Side-chain changes in a nanobody designed against plastocyanin

The target is plastocyanin from Burkholderiaceae: MSWHAANLRRRGGPRIGPAWLAGALLASVCFAATVDASASPRTYVVSIEGMRFDPPRLTVHRGDKVVWTNRDPFPHTVSASSHAFDSRSIAANASWTHVVRRSGSYPYLCRFHPTMQGTLTVQ

The starting nanobody, numbered sequentially rather than by an antibody scheme, is: QLQLVESGGGLVQAGGSMRLSCAASGSISGHEVGWHRQAPGKQRELVAAIYKEDTFYDDSVKGRFTISRDNTKNTVYLQMNSLKVEDTAVYYCARTDPIDGGEDYWGQGTQVTVSS

The predicted pose of the binder on its target:
């Protein structure tokens, strides 16, 4: 997927050049990449509040962003047991963004509060 | 090396009260201290925590338990009122360092048994 971008706009009508230029324009239009934004990465928000991750289970695709927003007055971490990602301390009212790059299932927890657990699944 | 020692547990009738103490061998100022509990056959759960002037309580204990701290004595307390049989557990004190590579320190636990 690529994205776009509106059609070319021209002042006045299309200009027609010599026949070989018109043929080249048609070939160029046929090979010109259209911009298509349908495959743009998504951004997901996981709230951290009440010593919980919400949602506790999240499925995303490679290239997506996940933002953990800490709404507790306590610091927290987002730490994968595989060590694939580790936010380190996320202070009260702060956020941490992770761009996912590899497919897999990633259980994670808060190292300060190990009973706070979640799972990030990347497709 | 920081040591945490819990005391004050024991046997109490349902509806009764009990106060747990967690004495630290070093400073707890600026650190989070939490009370956790583990009942037989269950996972350890966070019951209450204190960090600076903020507190957290698990829903199961809100309104019945109060956490407090005395920094001059390096001691954290858990006042437990209106105790229920389901509060029966080993209670652990823990100090958590909220920095990367920080150490967690745990006490050995104190048994609380609430009889019907």
């Amino acid at each position: 997927m690529s994205w776009h971008a509106a059609n070319l706009r021209r002042r006045g009508g299309p200009r027609i050049g010599p026949a070989w230029l018109a043929g080249a324009l048609l070939a160029s239009v046929c090979f010109a990449a259209t911009v298509d934004a349908s495959a743009s990465p998504r951004t997901y928000v996981v709230s951290i509040e009440g010593m919980r991750f919400d949602p506790p289970r999240l499925t995303v695709h490679r290239g997506d962003k996940v933002v953990w927003t800490n709404r507790d007055p306590f610091p927290h971490t987002v730490s994968a047991s595989s060590h694939a990602f580790d936010s380190r301390s996320i202070a009260a009212n702060a956020s941490w963004t992770h761009v996912v790059r590899r497919s897999g299932s990633y259980p994670y927890l808060c190292r300060f509060h190990p009973t706070m657990q979640g799972t990030l699944t990347v497709q | 090396q920081l040591q945490l020692v819990e005391s004050g547990g024991g046997l109490v009738q349902a509806g009764g009260s009990m106060r747990l103490s967690c004495a630290a061998s070093g400073s707890i100022s600026g650190h989070e201290v939490g009370w956790h509990r583990q009942a037989p056959g269950k996972q350890r759960e966070l019951v209450a925590a204190i960090y600076k002037e903020d507190t957290f309580y698990d829903d199961s204990v809100k309104g019945r338990f109060t956490i407090s701290r005395d920094n001059t004595k390096n001691t954290v307390y858990l006042q437990m009122n209106s105790l229920k049989v389901e509060d029966t557990a080993v209670y652990y004190c823990a100090r958590t360092d909220p920095i990367d590579g920080g150490e967690d320190y745990w006490g050995q636990g104190t048994q609380v048994t609430v009889s019907s």

All structures and effects on binding described here are computed from a model of the interface, not measured.

1. The first design carries F56Y in CDR2 of the binder, where the phenylalanine rests against G50, M51 and F74 of the target. Judged against the parent (the best design so far, here the starting sequence), its predicted hold on the target is neither firmer nor looser. The tyrosine still meets M51 and F74, though no longer G50. The aromatic ring common to both residues probably does the useful work, with the hydroxyl adding little. The parent keeps F56.

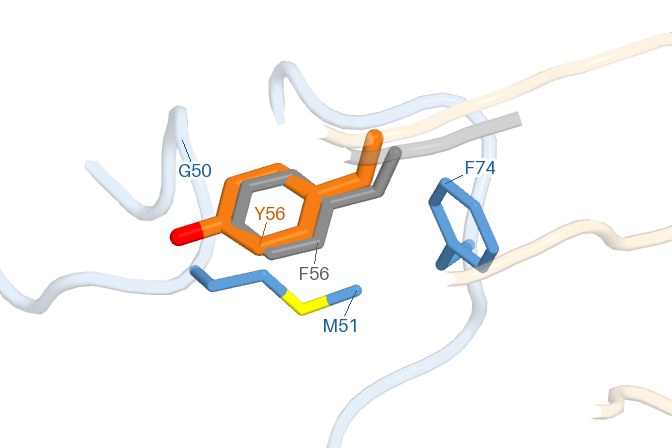
F56Y is shown with the old side chain in gray, the new one in orange, and target residues G50, M51 and F74 in blue. Throughout, dashed lines are the polar contacts of just the one model drawn; the text follows the consensus of the predictions, so the two can differ.

2. A49V enlarges a CDR2 alanine that lies against the target's F74. Once this mutation is made, the modelled interaction is severely undermined, and the nanobody can no longer be placed on the target with confidence. Valine branches close to the backbone, and the likely explanation is that its extra methyl groups do not fit beside F74. Alanine stays.

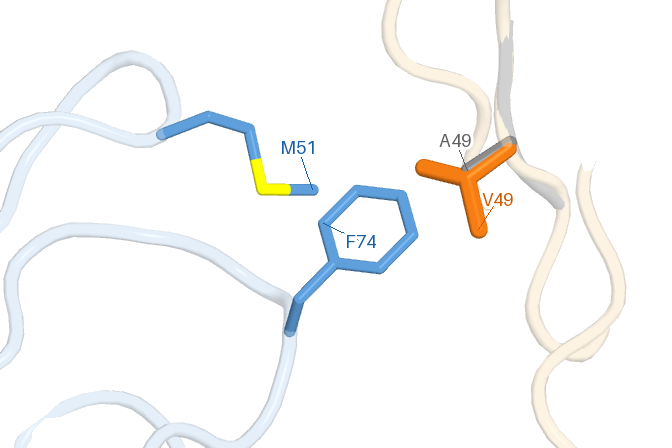
A49V is laid onto the parent's pose, beside target residues M51 and F74.

3. I99W replaces a CDR3 isoleucine that only grazes the target's F112. Introducing it greatly decreases predicted affinity, and no reliable binding pose emerges. A residue with little target contact does not necessarily have free space around it: the large indole may collide with the target or reshape the loop. The mutation is dropped.

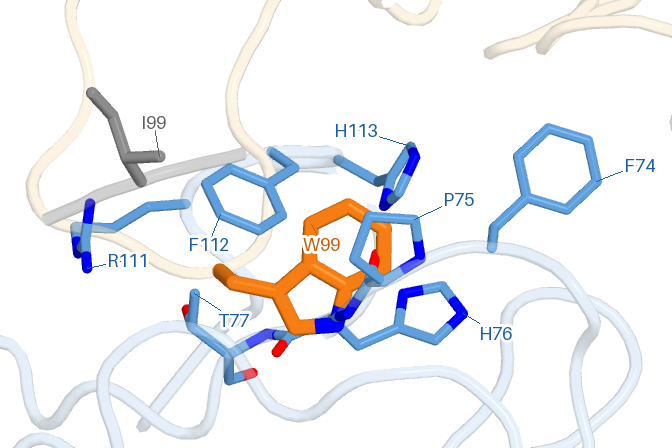
I99W is superimposed on the parent's pose, with target residues F74, P75, F112 and H113 among those drawn.

4. D100Q removes a negative charge from CDR3. The aspartate lies against the target's R88 and forms salt bridges with R88 and R111, although it is also near the like-charged D86. In the computed complex, the variant binds less favorably than the parent, and its position is uncertain. Neutral glutamine cannot form salt bridges, which in this parent may cost more than is gained by easing the repulsion from D86. D100 is retained.

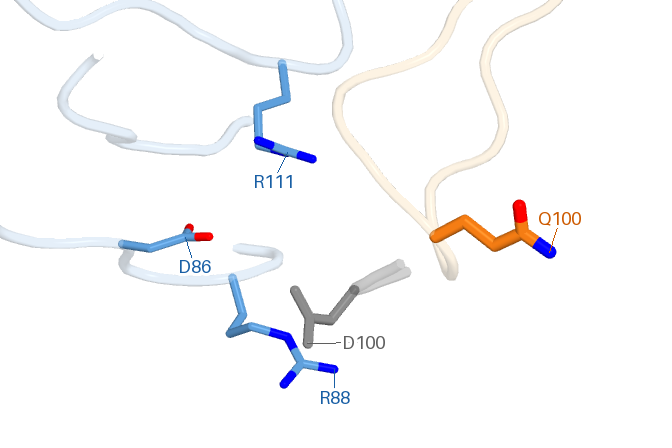
D100Q is shown with target residues D86, R88 and R111.

5. D104I changes another CDR3 aspartate, one that makes no consistent contact with the target. The mutation boosts predicted affinity. The isoleucine reaches the target's F112 and P114, and the gain plausibly comes from covering these nonpolar rings with a hydrocarbon side chain, a role poorly suited to a carboxylate that prefers water. This design becomes the parent.

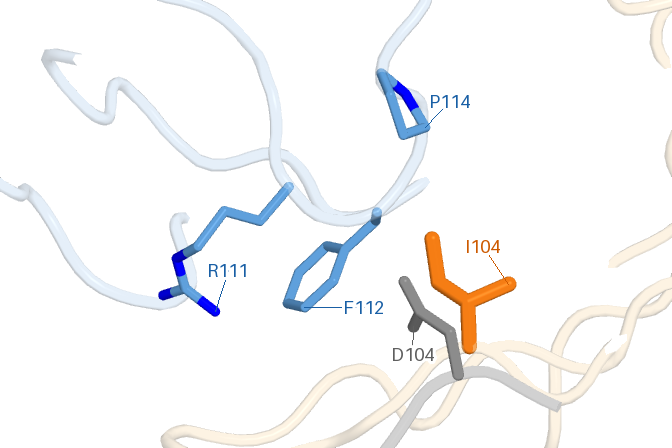
D104I is shown with target residues R111, F112 and P114.

6. F56D puts a short acidic side chain in place of the CDR2 ring that contacts the target's M51 and F74. The expected affinity falls far below that of the parent, and the model finds no convincing arrangement of the two proteins. Since tyrosine is tolerated here, the damage probably comes from losing the ring and bringing a charge up to a hydrophobic surface. F56 stays.

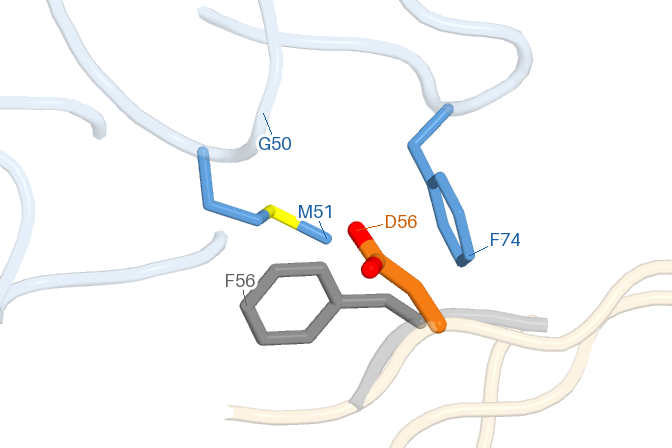
F56D is overlaid on the parent's pose, with target residues G50, M51 and F74.

7. D100W alters the CDR3 aspartate that, in the current parent, simply leans on the target's R88. The variant's predicted grip is about as firm as the parent's. The tryptophan finds no lasting contact, but the backbone of neighboring binder residue G101 gains a hydrogen bond to the target's R111. That bond may offset the loss, and, unlike in design 4, the aspartate has no salt bridges to give up. With no clear gain, the mutation is not carried forward.

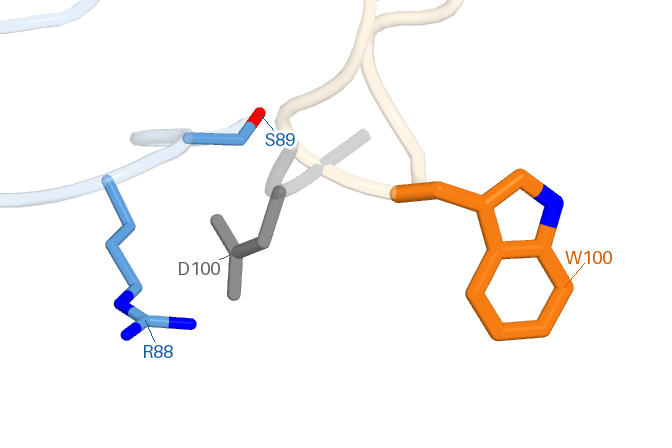
D100W is shown with target residues R88 and S89.

8. D54L places a leucine in CDR2 where aspartate touches the target's P73. With this change, the computed interaction is weakened. The leucine contacts both P73 and F74, but across the interface the binder's I104 loses touch with the target's F112. The added local packing may shift the nanobody at the expense of CDR3, so a mutation has to be judged over the whole interface. D54 is kept.

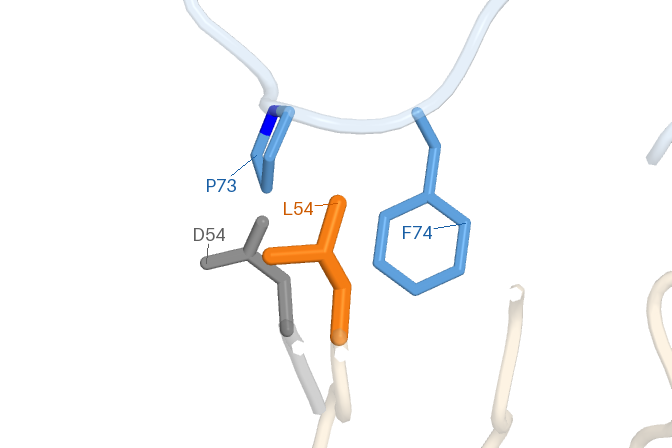
D54L is shown with target residues P73 and F74.

9. F56P substitutes proline for the CDR2 phenylalanine that sits on the target's M51 and F74. It sharply decreases predicted affinity and leaves the binding pose unresolved. Proline is largely nonpolar, but it lacks the reach of an aromatic ring and may also distort the backbone. Together, designs 1, 6 and 9 suggest that this position needs a broad, flat side chain. The parent is unchanged.

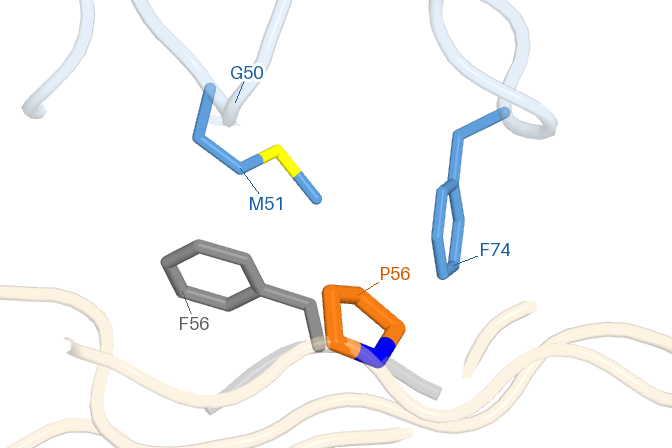
F56P is shown with target residues G50, M51 and F74.

10. T55I changes a CDR2 threonine that only brushes the target's F74. In the modelled complex, the variant binds about as favorably as the parent. Isoleucine makes the same marginal contact, so its greater hydrophobicity probably has little to act on. Threonine is retained.

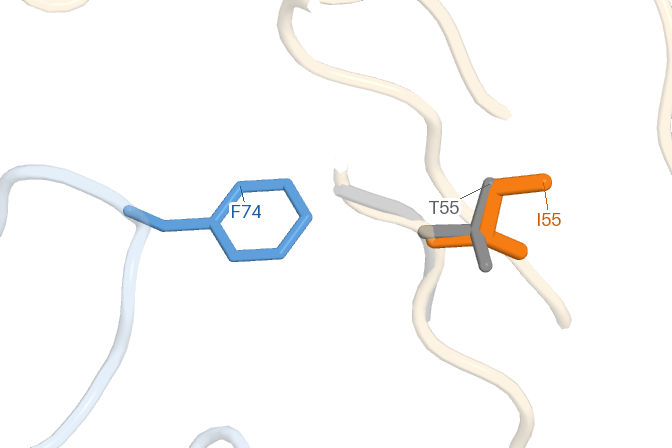
T55I is shown with target residue F74.

11. T96Y installs an aromatic ring in CDR3, where threonine sits against the target's F112. The mutation compromises predicted affinity. Tyrosine still contacts F112, but the binder's D100 comes away from the target's R88. The larger side chain may be accommodated only by displacing part of the loop. The design is set aside.

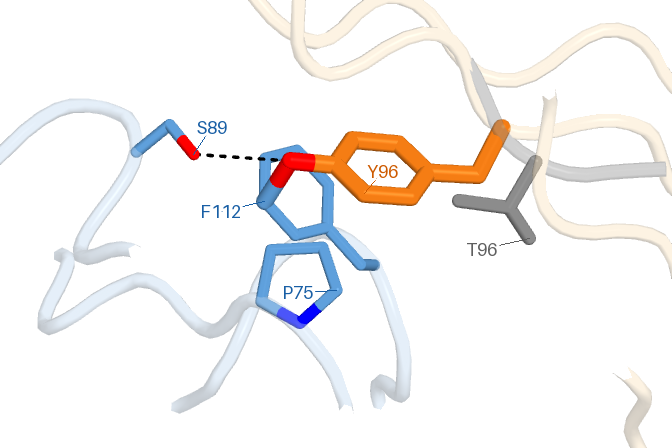
T96Y is shown with target residues P75, S89 and F112.

12. T55E adds a negative charge at the CDR2 position that skims the target's F74. The computed affinity roughly equals that of the parent. Glutamate, too, hardly reaches F74. When hydrophobic and charged replacements both make so little difference, the side chain probably faces mostly solvent. T55 stays.

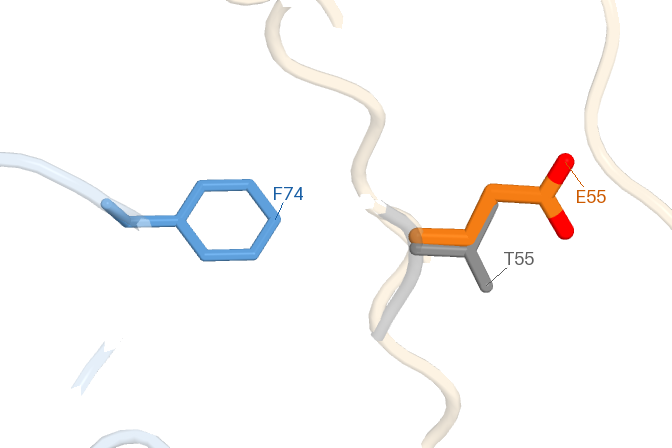
T55E is shown with target residue F74.

13. T96V exchanges a hydroxyl for a methyl group on the CDR3 residue that contacts the target's F112. Compared with the parent, the variant is predicted to hold the target more firmly. Valine keeps the F112 contact while the loop adjusts: the backbone of binder G101 gains a hydrogen bond to target R111, and binder P98 and D100 lose their packing against target P75 and R88, respectively. Valine has nearly the shape of threonine, so it likely offers F112 a more hydrophobic partner without added bulk. This design, carrying D104I and T96V, becomes the parent.

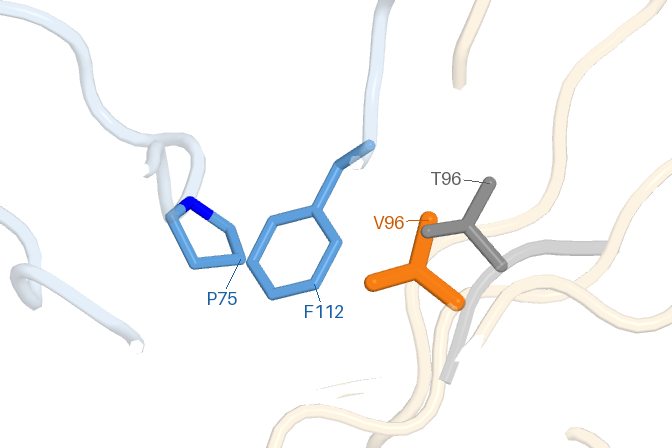
T96V is shown with target residues P75 and F112.

14. I104Y replaces the CDR3 isoleucine, which now lies against the target's R111 and F112. Once it is made, the predicted interaction is greatly weakened. Tyrosine contacts the target's F112 and P114, but the backbone hydrogen bond from binder G102 to target R111 disappears. Reaching the nonpolar patch is apparently not enough, and the long, rigid ring may disturb the loop where the more compact isoleucine fits. I104 is kept.

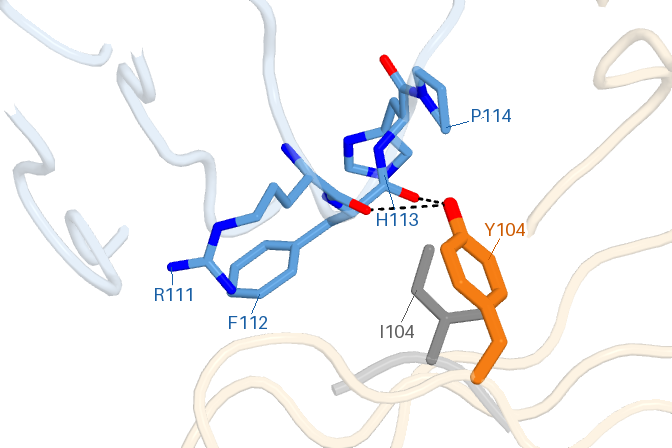
I104Y is shown with target residues R111, F112, H113 and P114.

15. T55I is now made in the parent that carries V96, where the CDR2 threonine still has only glancing contact with the target's F74. It leaves predicted affinity essentially unchanged, and isoleucine remains just as peripheral. Elsewhere, binder D54 gains contact with target F74 and framework residue W106 with target P114, while binder D59 loses its salt bridge to target R52. These shifts may cancel or may each matter little. The mutation is not adopted.

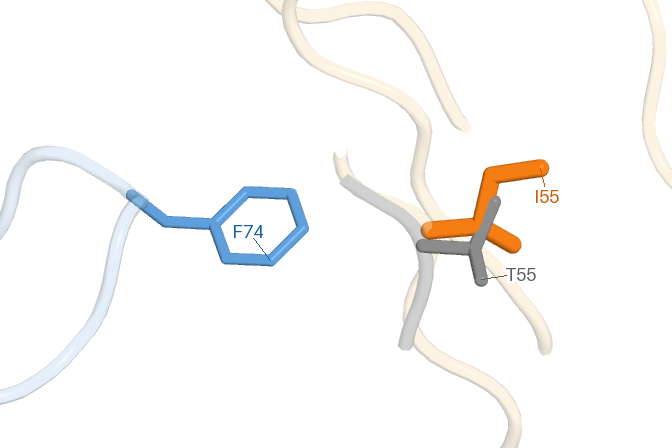
T55I is shown beside the target's F74.

16. D97L makes a CDR3 position hydrophobic where aspartate scarcely reaches the target's F112. In the computed complex, the variant binds more favorably than the parent. Leucine itself has no more contact with F112, but its neighbor P98 now settles against the target's P75 and F112 and forms a backbone hydrogen bond to S89. In exchange, binder D59 loses its salt bridge to target R52, binder G101 its hydrogen bond to R111, and binder I104 its contact with F112. The benefit appears indirect, perhaps arising from a loop shape that seats P98 better. D97L joins D104I and T96V in the parent.

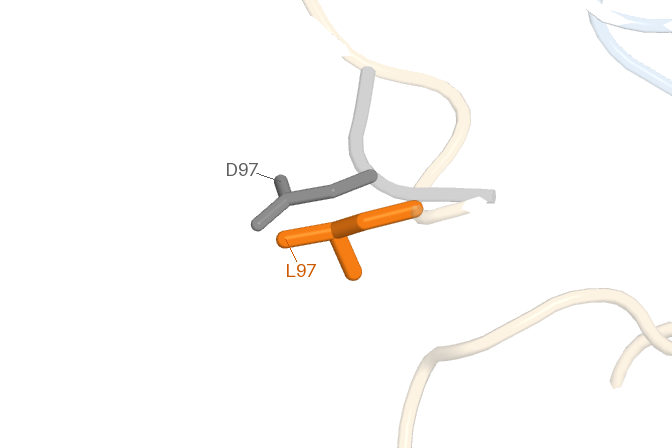
D97L is shown with no target residue close enough to be drawn.

17. V96I adds one carbon to the CDR3 valine that rests on the target's F112. The mutation lowers expected affinity. Isoleucine maintains the F112 contact, but the binder's W106 parts from the target's P114. As with tyrosine in design 11, a larger residue here costs a contact elsewhere, which suggests a space sized for threonine or valine. V96 stays.

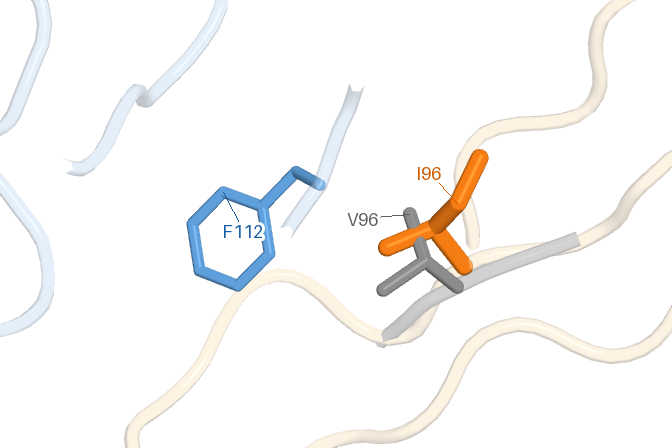
V96I is shown with target residue F112.

18. Y51R puts a flexible, positively charged side chain in place of the CDR2 tyrosine that lies across the target's F74 and P75. The predicted affinity trails that of the parent. Arginine keeps contact with F74 and forms a hydrogen bond to the backbone of the target's P73, but it gives up P75, and binder P98 loses its backbone hydrogen bond to target S89. The new polar bond probably cannot make up for these losses. Y51 is retained.

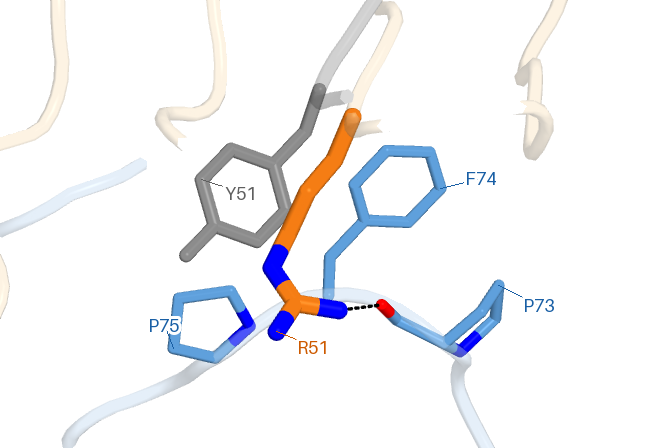
Y51R is shown with target residues P73, F74 and P75.

The best design overall is design 16, which combines T96V, D97L and D104I, all in CDR3. Its interface is modelled with confidence, and it is predicted to bind far better than the starting nanobody.

Its sequence is: QLQLVESGGGLVQAGGSMRLSCAASGSISGHEVGWHRQAPGKQRELVAAIYKEDTFYDDSVKGRFTISRDNTKNTVYLQMNSLKVEDTAVYYCARVLPIDGGEIYWGQGTQVTVSS

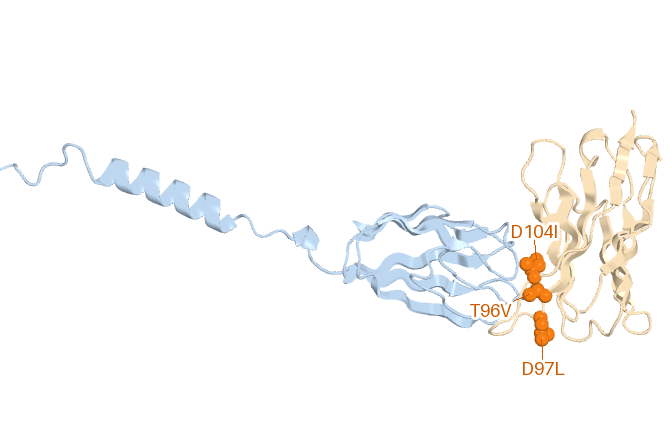
The whole final complex is shown with the target in pale blue, the binder in pale orange, and the side chains that differ from the start as orange spheres.

The predictions favor a binder that covers the target's nonpolar loop residues, chiefly M51, F74, P75, F112 and P114, with closely fitting side chains. Around F74, CDR2 does best with a small residue at 49, tyrosine rather than arginine at 51, and an aromatic ring at 56, which also covers M51. Aspartate is preferred to leucine at 54, whereas 55 accepts polar, hydrophobic and acidic residues alike. Binder E32 touches target F74 and hydrogen-bonds to H113, and framework residues L46 and W106 meet target M51 and P114, respectively, although no mutation tests their importance.

In CDR3, the predictions favor valine at 96 against the target's F112, isoleucine at 104 against P114, and leucine at 97, which seems to help the binder's P98 sit on target P75 and F112. Position 100 is less clear-cut, since glutamine is unfavorable in one parent and tryptophan is tolerated in another. The changes to avoid are loss of the aromatic ring at 51 or 56, added bulk at 49, tryptophan at 99, tyrosine at 104, and residues larger than valine at 96. In these models, added hydrophobicity helps only where the side chain also suits the space available.